# A helical minibinder against a bacterial adenosyltransferase domain

The site on this target posed a problem of mixed chemistry. Aromatic and aliphatic side chains lay among charged groups and exposed backbone, so a binder had to cover nonpolar surface while supplying partners for the polar atoms nearby. The target was a bacterial S-adenosyl-L-methionine hydroxide adenosyltransferase C-terminal domain-containing protein, and the binder was a 68-residue miniprotein with two helices joined by a long loop. All structures and changes in binding were predicted computationally, and none was confirmed by measurement.

Target sequence: MKVESSPLVVYNDDSITGRVVYIDSFGNAVTNIDKSLFDRVHRARNYTIYIQGPYSKIRYISSGYSSHYPGQIFALFNSLGLLELGVYQGNIATLENINTATEIKIRFDK

Starting binder: PPTLRELKRRIRELHDEEMEIKDRHGLPPGFQPEETDEPYNPDDPQSLLRHVKAQIQATFAEIQRMLQ

Structure prediction before any mutation:
């Protein structure tokens, strides 16, 4: 368990649970889930990122240049190494009703 | 006319469909179909994905108009 000035991230062998800690001027949601933790738990498995429960799912984290289209929901690790969620040419915070307490859960396939 | 709530539900369903098509055809989650003028072909996974992508873009544009 990491201890920071930001909220707690909880994890086990099959999941990581964090939350949105910042929403930028474009409405992108920055979480407290860092890449080093993700890489330690991931173990080359498929995974699903849940926004506030079972209804909004992202199964892909961008690793470089990729084609995006308007309305595409995406995830990436930003320049600070934090998982960041967005929607191309849009505001994911408005689209998904995200605020700075929204839970983000990553579940890894067994 | 559809409500914002209905459009948000629709776009979520389309995102799920996009994932299901990729899963069903063994395509990676980040796969993007090539743009083309070829007609719709339901037997071609790339054609299915282009169709879903077009529906996502249209639904998103409607959501954006309602949020302005």
């Amino acid at each position: 368990m990491k201890v920071e000035s930001s909220p707690l991230v909880v994890y086990n062998d099959d999941s990581i649970t964090g939350r949105v800690v910042y929403i930028d001027s474009f409405g992108n949601a920055v979480t407290n889930i860092d890449k080093s933790l993700f890489d330690r738990v991931h173990r080359a498995r498929n995974y699903t990122i849940y926004i506030q429960g079972p209804y909004s799912k992202i199964r892909y984290i961008s690793s470089g240049y990729s084609s995006h289209y308007p309305g595409q929901i995406f995830a990436l690790f930003n320049s600070l190494g934090l998982l960041e969620l967005g929607v191309y040419q849009g505001n994911i915070a408005t689209l998904e009703n995200i605020n700075t307490a929204t839970e983000i859960k990553i579940r890894f396939d067994k | 006319p559809p409500t914002l709530r209905e459009l948000k539900r629709r776009i979520r369903e389309l995102h799920d469909e996009e994932m299901e098509i990729k899963d069903r055809h063994g395509l990676p989650p980040g796969f993007q179909p090539e743009e083309t003028d070829e007609p719709y072909n339901p037997d071609d996974p790339q054609s299915l994905l282009r169709h879903v992508k077009a529906q996502i873009q249209a639904t998103f544009a409607e959501i954006q108009r309602m949020l302005q």

Each trial applied one or two swaps to the best design so far, called the reference, and was compared with it.

## The two binder helices

Trial 1 combined I11L and Q57E. Binder I11, in the first helix, only grazed target G71 and L95, while Q57, in the second, lay against target Y69 and P70. The pair strengthened predicted binding and was carried forward. L11 settled against target L95, E57 kept the old contacts, and binder K8 gained a hydrogen bond to the L95 backbone. A better fit between the leucines was a plausible cause, although neither swap was tested alone.

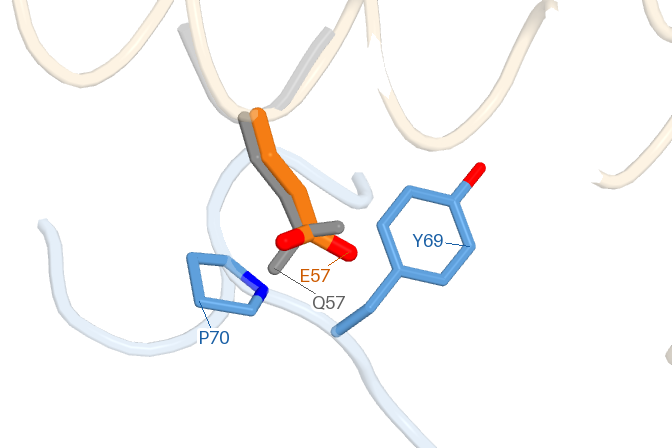
Q57E beside target Y69 and P70, with the old side chain in gray, the new one in orange and target residues in blue, as in all close-ups. Only one of the repeated predictions is pictured each time, with dashes for its possible hydrogen bonds; the text counts only contacts that most of the models share.

Trial 2 made M19I and E57M. Binder M19 rested on target R59, and E57 on target Y69 and P70. With these swaps the complex was predicted to form more readily, and both entered the reference. I19 reached target K57 as well as R59, while M57 kept its predecessor's partners. Methionine may have suited the tyrosine and proline rings better than a carboxylate, but the credit could not be divided.

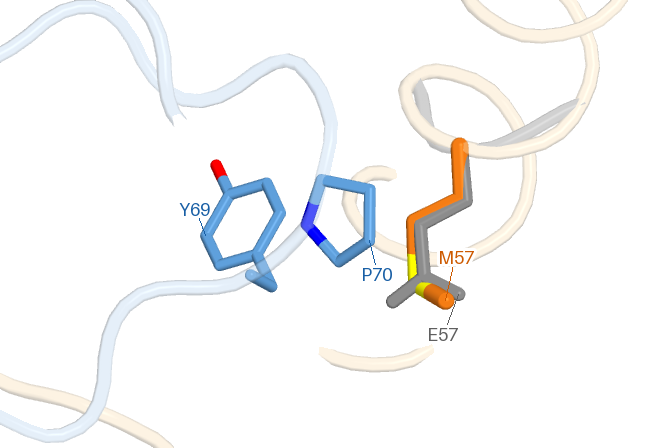
E57M beside target Y69 and P70.

## The first helix and the loop

Trial 3 paired R12K with I19M. Binder R12 leaned on target Y55, and I19 on target K57 and R59. This variant was modelled to bind more weakly than the reference. K12 left Y55 and merely brushed target P54 and S56, whereas M19 retained both partners. Either the lost tyrosine contact or the greater flexibility of methionine could have been responsible.

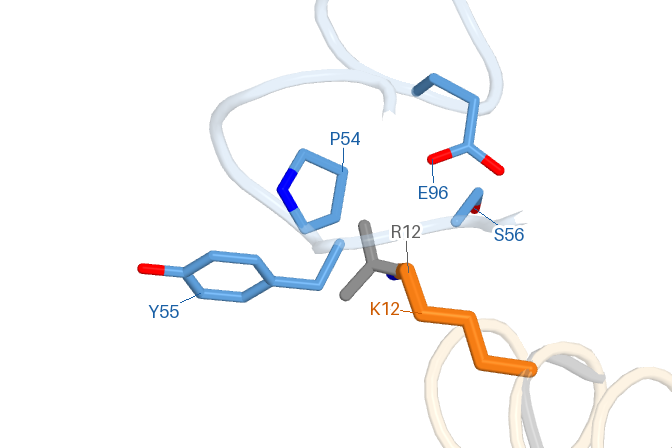
R12K with target P54, Y55, S56 and E96.

Trial 4 introduced I19Q and P29I. Binder I19 spanned target K57 and R59, and the loop residue P29 also met R59. The predicted effect was much weaker binding. Q19 kept only R59, I29 added target Y60, and binder R12 picked up target S56. The added contacts did not explain the loss, which may have reflected a looser loop without proline or poorer nonpolar packing at position 19.

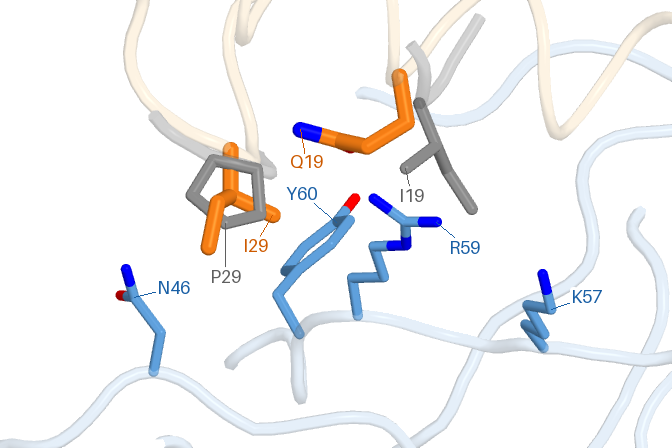
P29I and I19Q with target N46, K57, R59 and Y60.

Trial 5 tested K8L alone. Binder K8 donated a hydrogen bond to the backbone of target T94 and lay along target L95. The swap greatly weakened predicted binding. L8 still touched L95 but could not form the hydrogen bond. Binder L11 and I63 also lost L95, and binder L67 lost T94. The lysine therefore appeared to hold this end of both helices against the target.

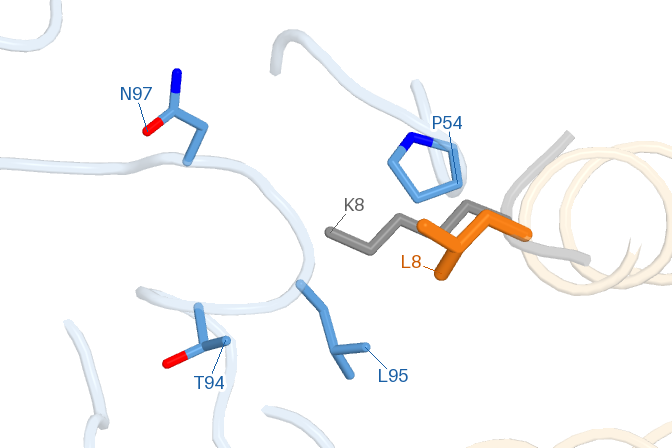
K8L with target P54, T94, L95 and N97.

Trial 6 combined I19Q with D23N. Binder I19 covered target K57 and R59, and D23 formed a salt bridge with R59. The resulting complex was expected to form less readily. Q19 again touched only R59, and the neutral N23 found no lasting partner. Losing the charge pair probably contributed, though the glutamine may have shared the cost.

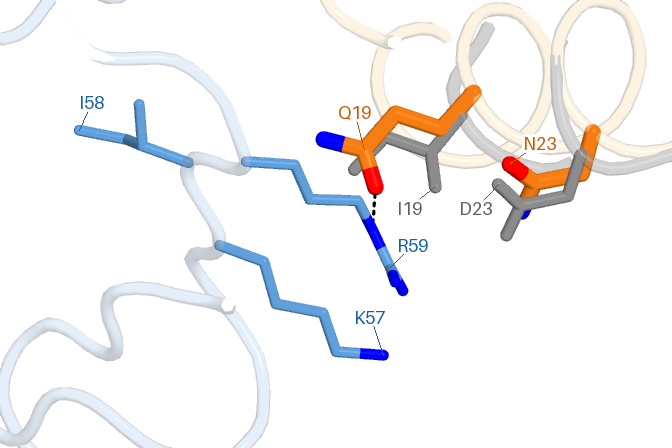
I19Q and D23N with target K57, I58 and R59.

## Positions across the binding face

Trial 7 made K8V and F60L. Binder K8 engaged target T94 and L95, while F60, in the second helix, covered target P70, G71, V87 and Q89. This variant was predicted to bind far more weakly than the reference. It could not be placed reliably on the target, so its contacts were unknown. Valine lacked the hydrogen-bond donor implicated in trial 5, and the smaller leucine may have added to the loss.

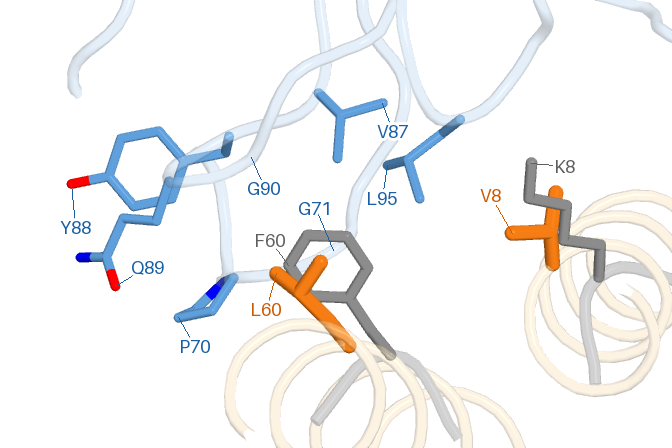
F60L and K8V with target P70, G71, V87, Y88, Q89, G90 and L95.

Trial 8 paired P29I with L67V. Binder P29 contacted target R59, and L67, at the end of the second helix, contacted target T94. The computed effect was much weaker binding. I29 again reached target R59 and Y60, but the shorter V67 made no persistent contact. Both variants carrying P29I had fared very poorly, which suggested a role for proline in shaping the loop without isolating it.

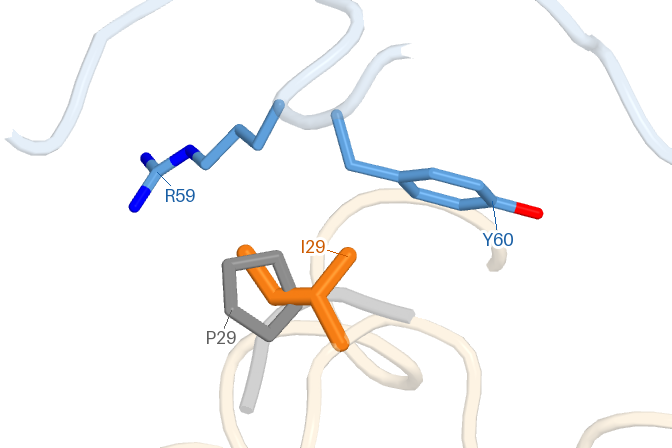
P29I beside target R59 and Y60.

Trial 9 introduced R12V and E18A. Binder R12 lay against target Y55, and E18 formed a hydrogen bond with target Y69. Together the swaps sharply weakened predicted binding, and the model gave no dependable arrangement of the complex. Alanine could not accept the tyrosine's hydrogen bond and valine had less reach than arginine, but this trial could not separate the two effects.

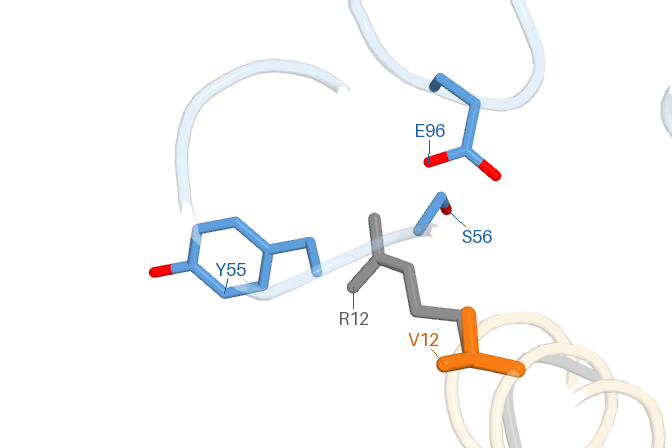
R12V with target Y55, S56 and E96, the variant superimposed on the earlier design's pose.

Trial 10 combined R12V with G30A. Binder R12 contacted target Y55, and G30, in the loop, only skimmed target Y60. The complex was predicted to form about as readily as before, and the reference was retained. V12 lightly touched target P54 and S56, A30 rested on Y60, and binder Q32 gained target S67. This tolerance of valine pointed to E18A as the likelier cause in trial 9, unless the new loop contacts had offset a cost here.

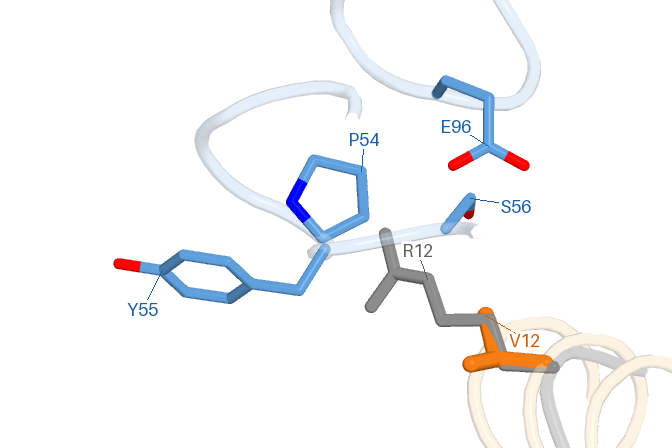
R12V with target P54, Y55, S56 and E96.

## The surface around target G71

Trial 11 tested H15R alone. Binder H15, in the first helix, formed a hydrogen bond to the backbone of target G71 and sat against target I73. The variant was predicted to bind more strongly and became the reference. R15 preserved both interactions and added a salt bridge to target E96, although binder I56 lost G71. The long, positively charged side chain apparently reached the carboxylate without giving up the backbone.

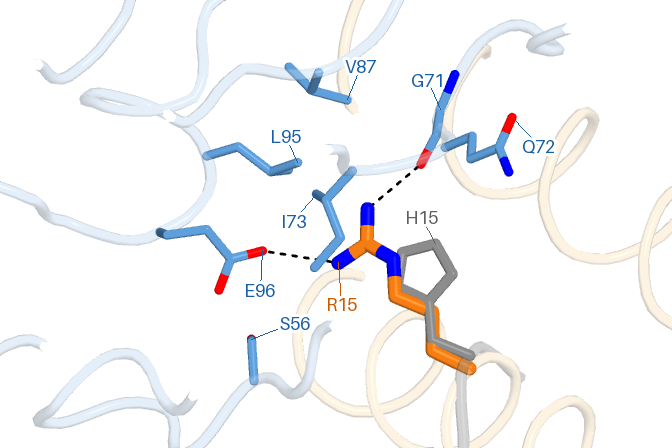
H15R with target S56, G71, Q72, I73, V87, L95 and E96.

Trial 12 made L11V and R15M. Binder L11 touched target L95, and R15 engaged target G71, I73 and E96. The expected result was far weaker binding, and the binder's position on the target became uncertain. Methionine could supply neither the hydrogen bond nor the salt bridge, and valine may have been too short to reach L95.

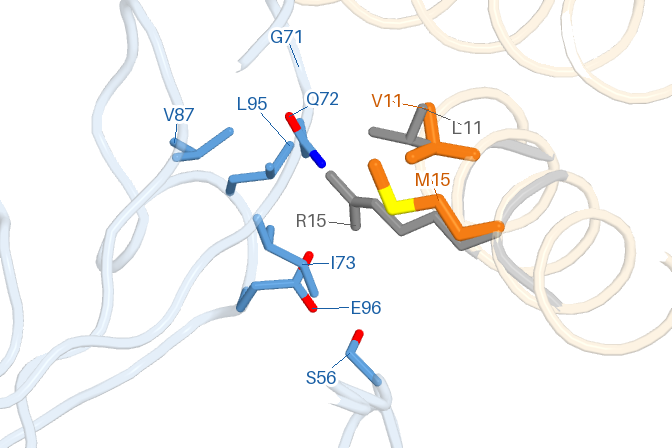
R15M and L11V with target S56, G71, Q72, I73, V87, L95 and E96, the variant superimposed on the earlier design's pose.

Trial 13 paired R15Y with F60M. Binder R15 linked target G71, I73 and E96, and F60 covered target P70, G71, V87 and Q89. The swaps weakened predicted binding. Y15 kept the G71 hydrogen bond and I73 contact but not the salt bridge, and M60 touched only target G71 and L95. Elsewhere, binder R12 paired with target E96 and binder I56 regained G71. Binder L11, D16 and L67 lost their respective contacts with target L95, K57 and T94. So broad a rearrangement could not be assigned to either swap.

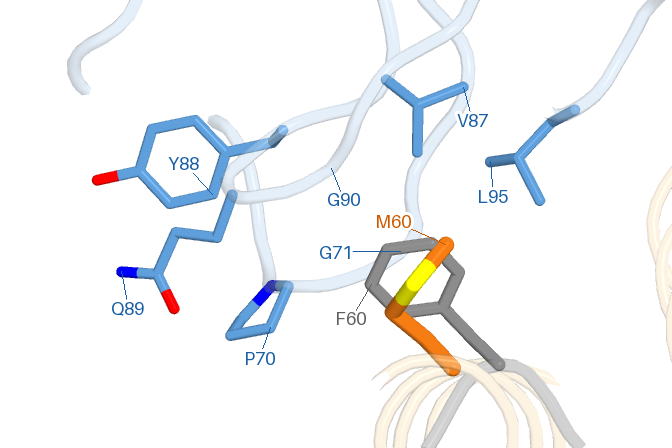
F60M with target P70, G71, V87, Y88, Q89, G90 and L95.

Trial 14 tested F60N alone, replacing the binder ring that lay over target P70, G71, V87 and Q89. The complex was expected to form less readily. N60 kept P70 and G71 but lost V87. It formed a hydrogen bond to the Q89 backbone, while binder Q64 lost its own, and binder I56 returned to G71. A small polar side chain thus seemed a poor substitute for broad nonpolar cover.

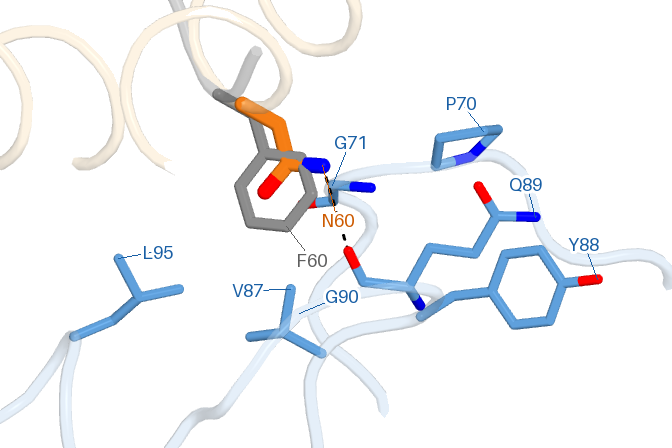
F60N with target P70, G71, V87, Y88, Q89, G90 and L95.

Trial 15 made the single swap R15K, at the binder position contacting target G71, I73 and E96. This variant was computed to bind more weakly than the reference. K15 retained the backbone hydrogen bond and the I73 contact but formed no salt bridge with E96. Positive charge alone was apparently insufficient, probably because lysine's single amine could not span both polar partners as arginine's guanidinium did.

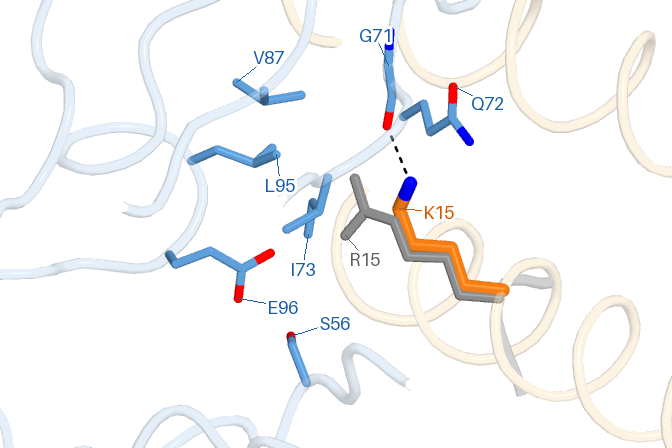
R15K with target S56, G71, Q72, I73, V87, L95 and E96.

Trial 16 combined K8E and R15H. Binder K8 engaged target T94 and L95, and R15 engaged target G71, I73 and E96. The predicted effect was much weaker binding. E8 kept L95 but lost the T94 hydrogen bond, and H15 kept G71 and I73 but lost E96. Binder F60 gained target G90, while binder D16, I63 and L67 lost target K57, L95 and T94, respectively. Both swaps probably contributed, since histidine had already ranked below arginine and a carboxylate cannot donate to a backbone carbonyl.

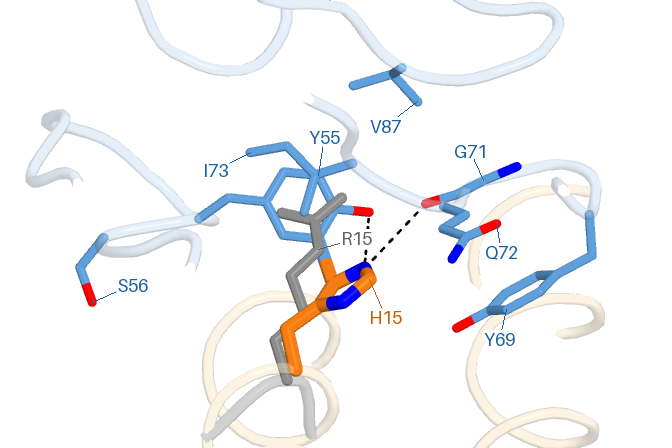
R15H with target Y55, S56, Y69, G71, Q72, I73 and V87.

## The complete interface

The best design was that of trial 11, which differed from the start by I11L, H15R, M19I and Q57M. It was predicted to bind far better than the starting design, and its interface was modelled with confidence.

Final binder: PPTLRELKRRLRELRDEEIEIKDRHGLPPGFQPEETDEPYNPDDPQSLLRHVKAQIMATFAEIQRMLQ

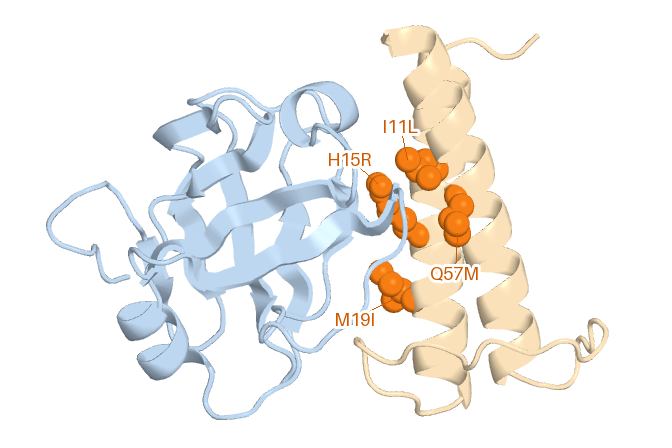
The final complex, with the target in pale blue, the binder in pale orange and side chains that differ from the start as orange spheres.

The clearest preferences in the predictions, each supported by a single swap, were at binder positions 8, 15 and 60. They favored lysine at 8 to donate to the target T94 backbone, and arginine at 15 to join target G71 and E96 while lying against I73. At 60 they favored phenylalanine over the target patch formed by P70, G71, V87 and Q89.

Paired swaps gave less certain support for nonpolar binder residues at 11 (leucine against target L95), 19 (isoleucine against target K57 and R59), 57 (methionine against target Y69 and P70) and 67 (leucine against target T94). They also favored keeping binder E18 for target Y69, binder D23 for target R59, and the proline at 29. Position 12 tolerated valine in one combination.

The predictions argued against removing the donor at binder position 8, replacing arginine at 15 even with lysine, or putting a smaller side chain at 60. Extra contacts in the loop did not by themselves signal stronger predicted binding.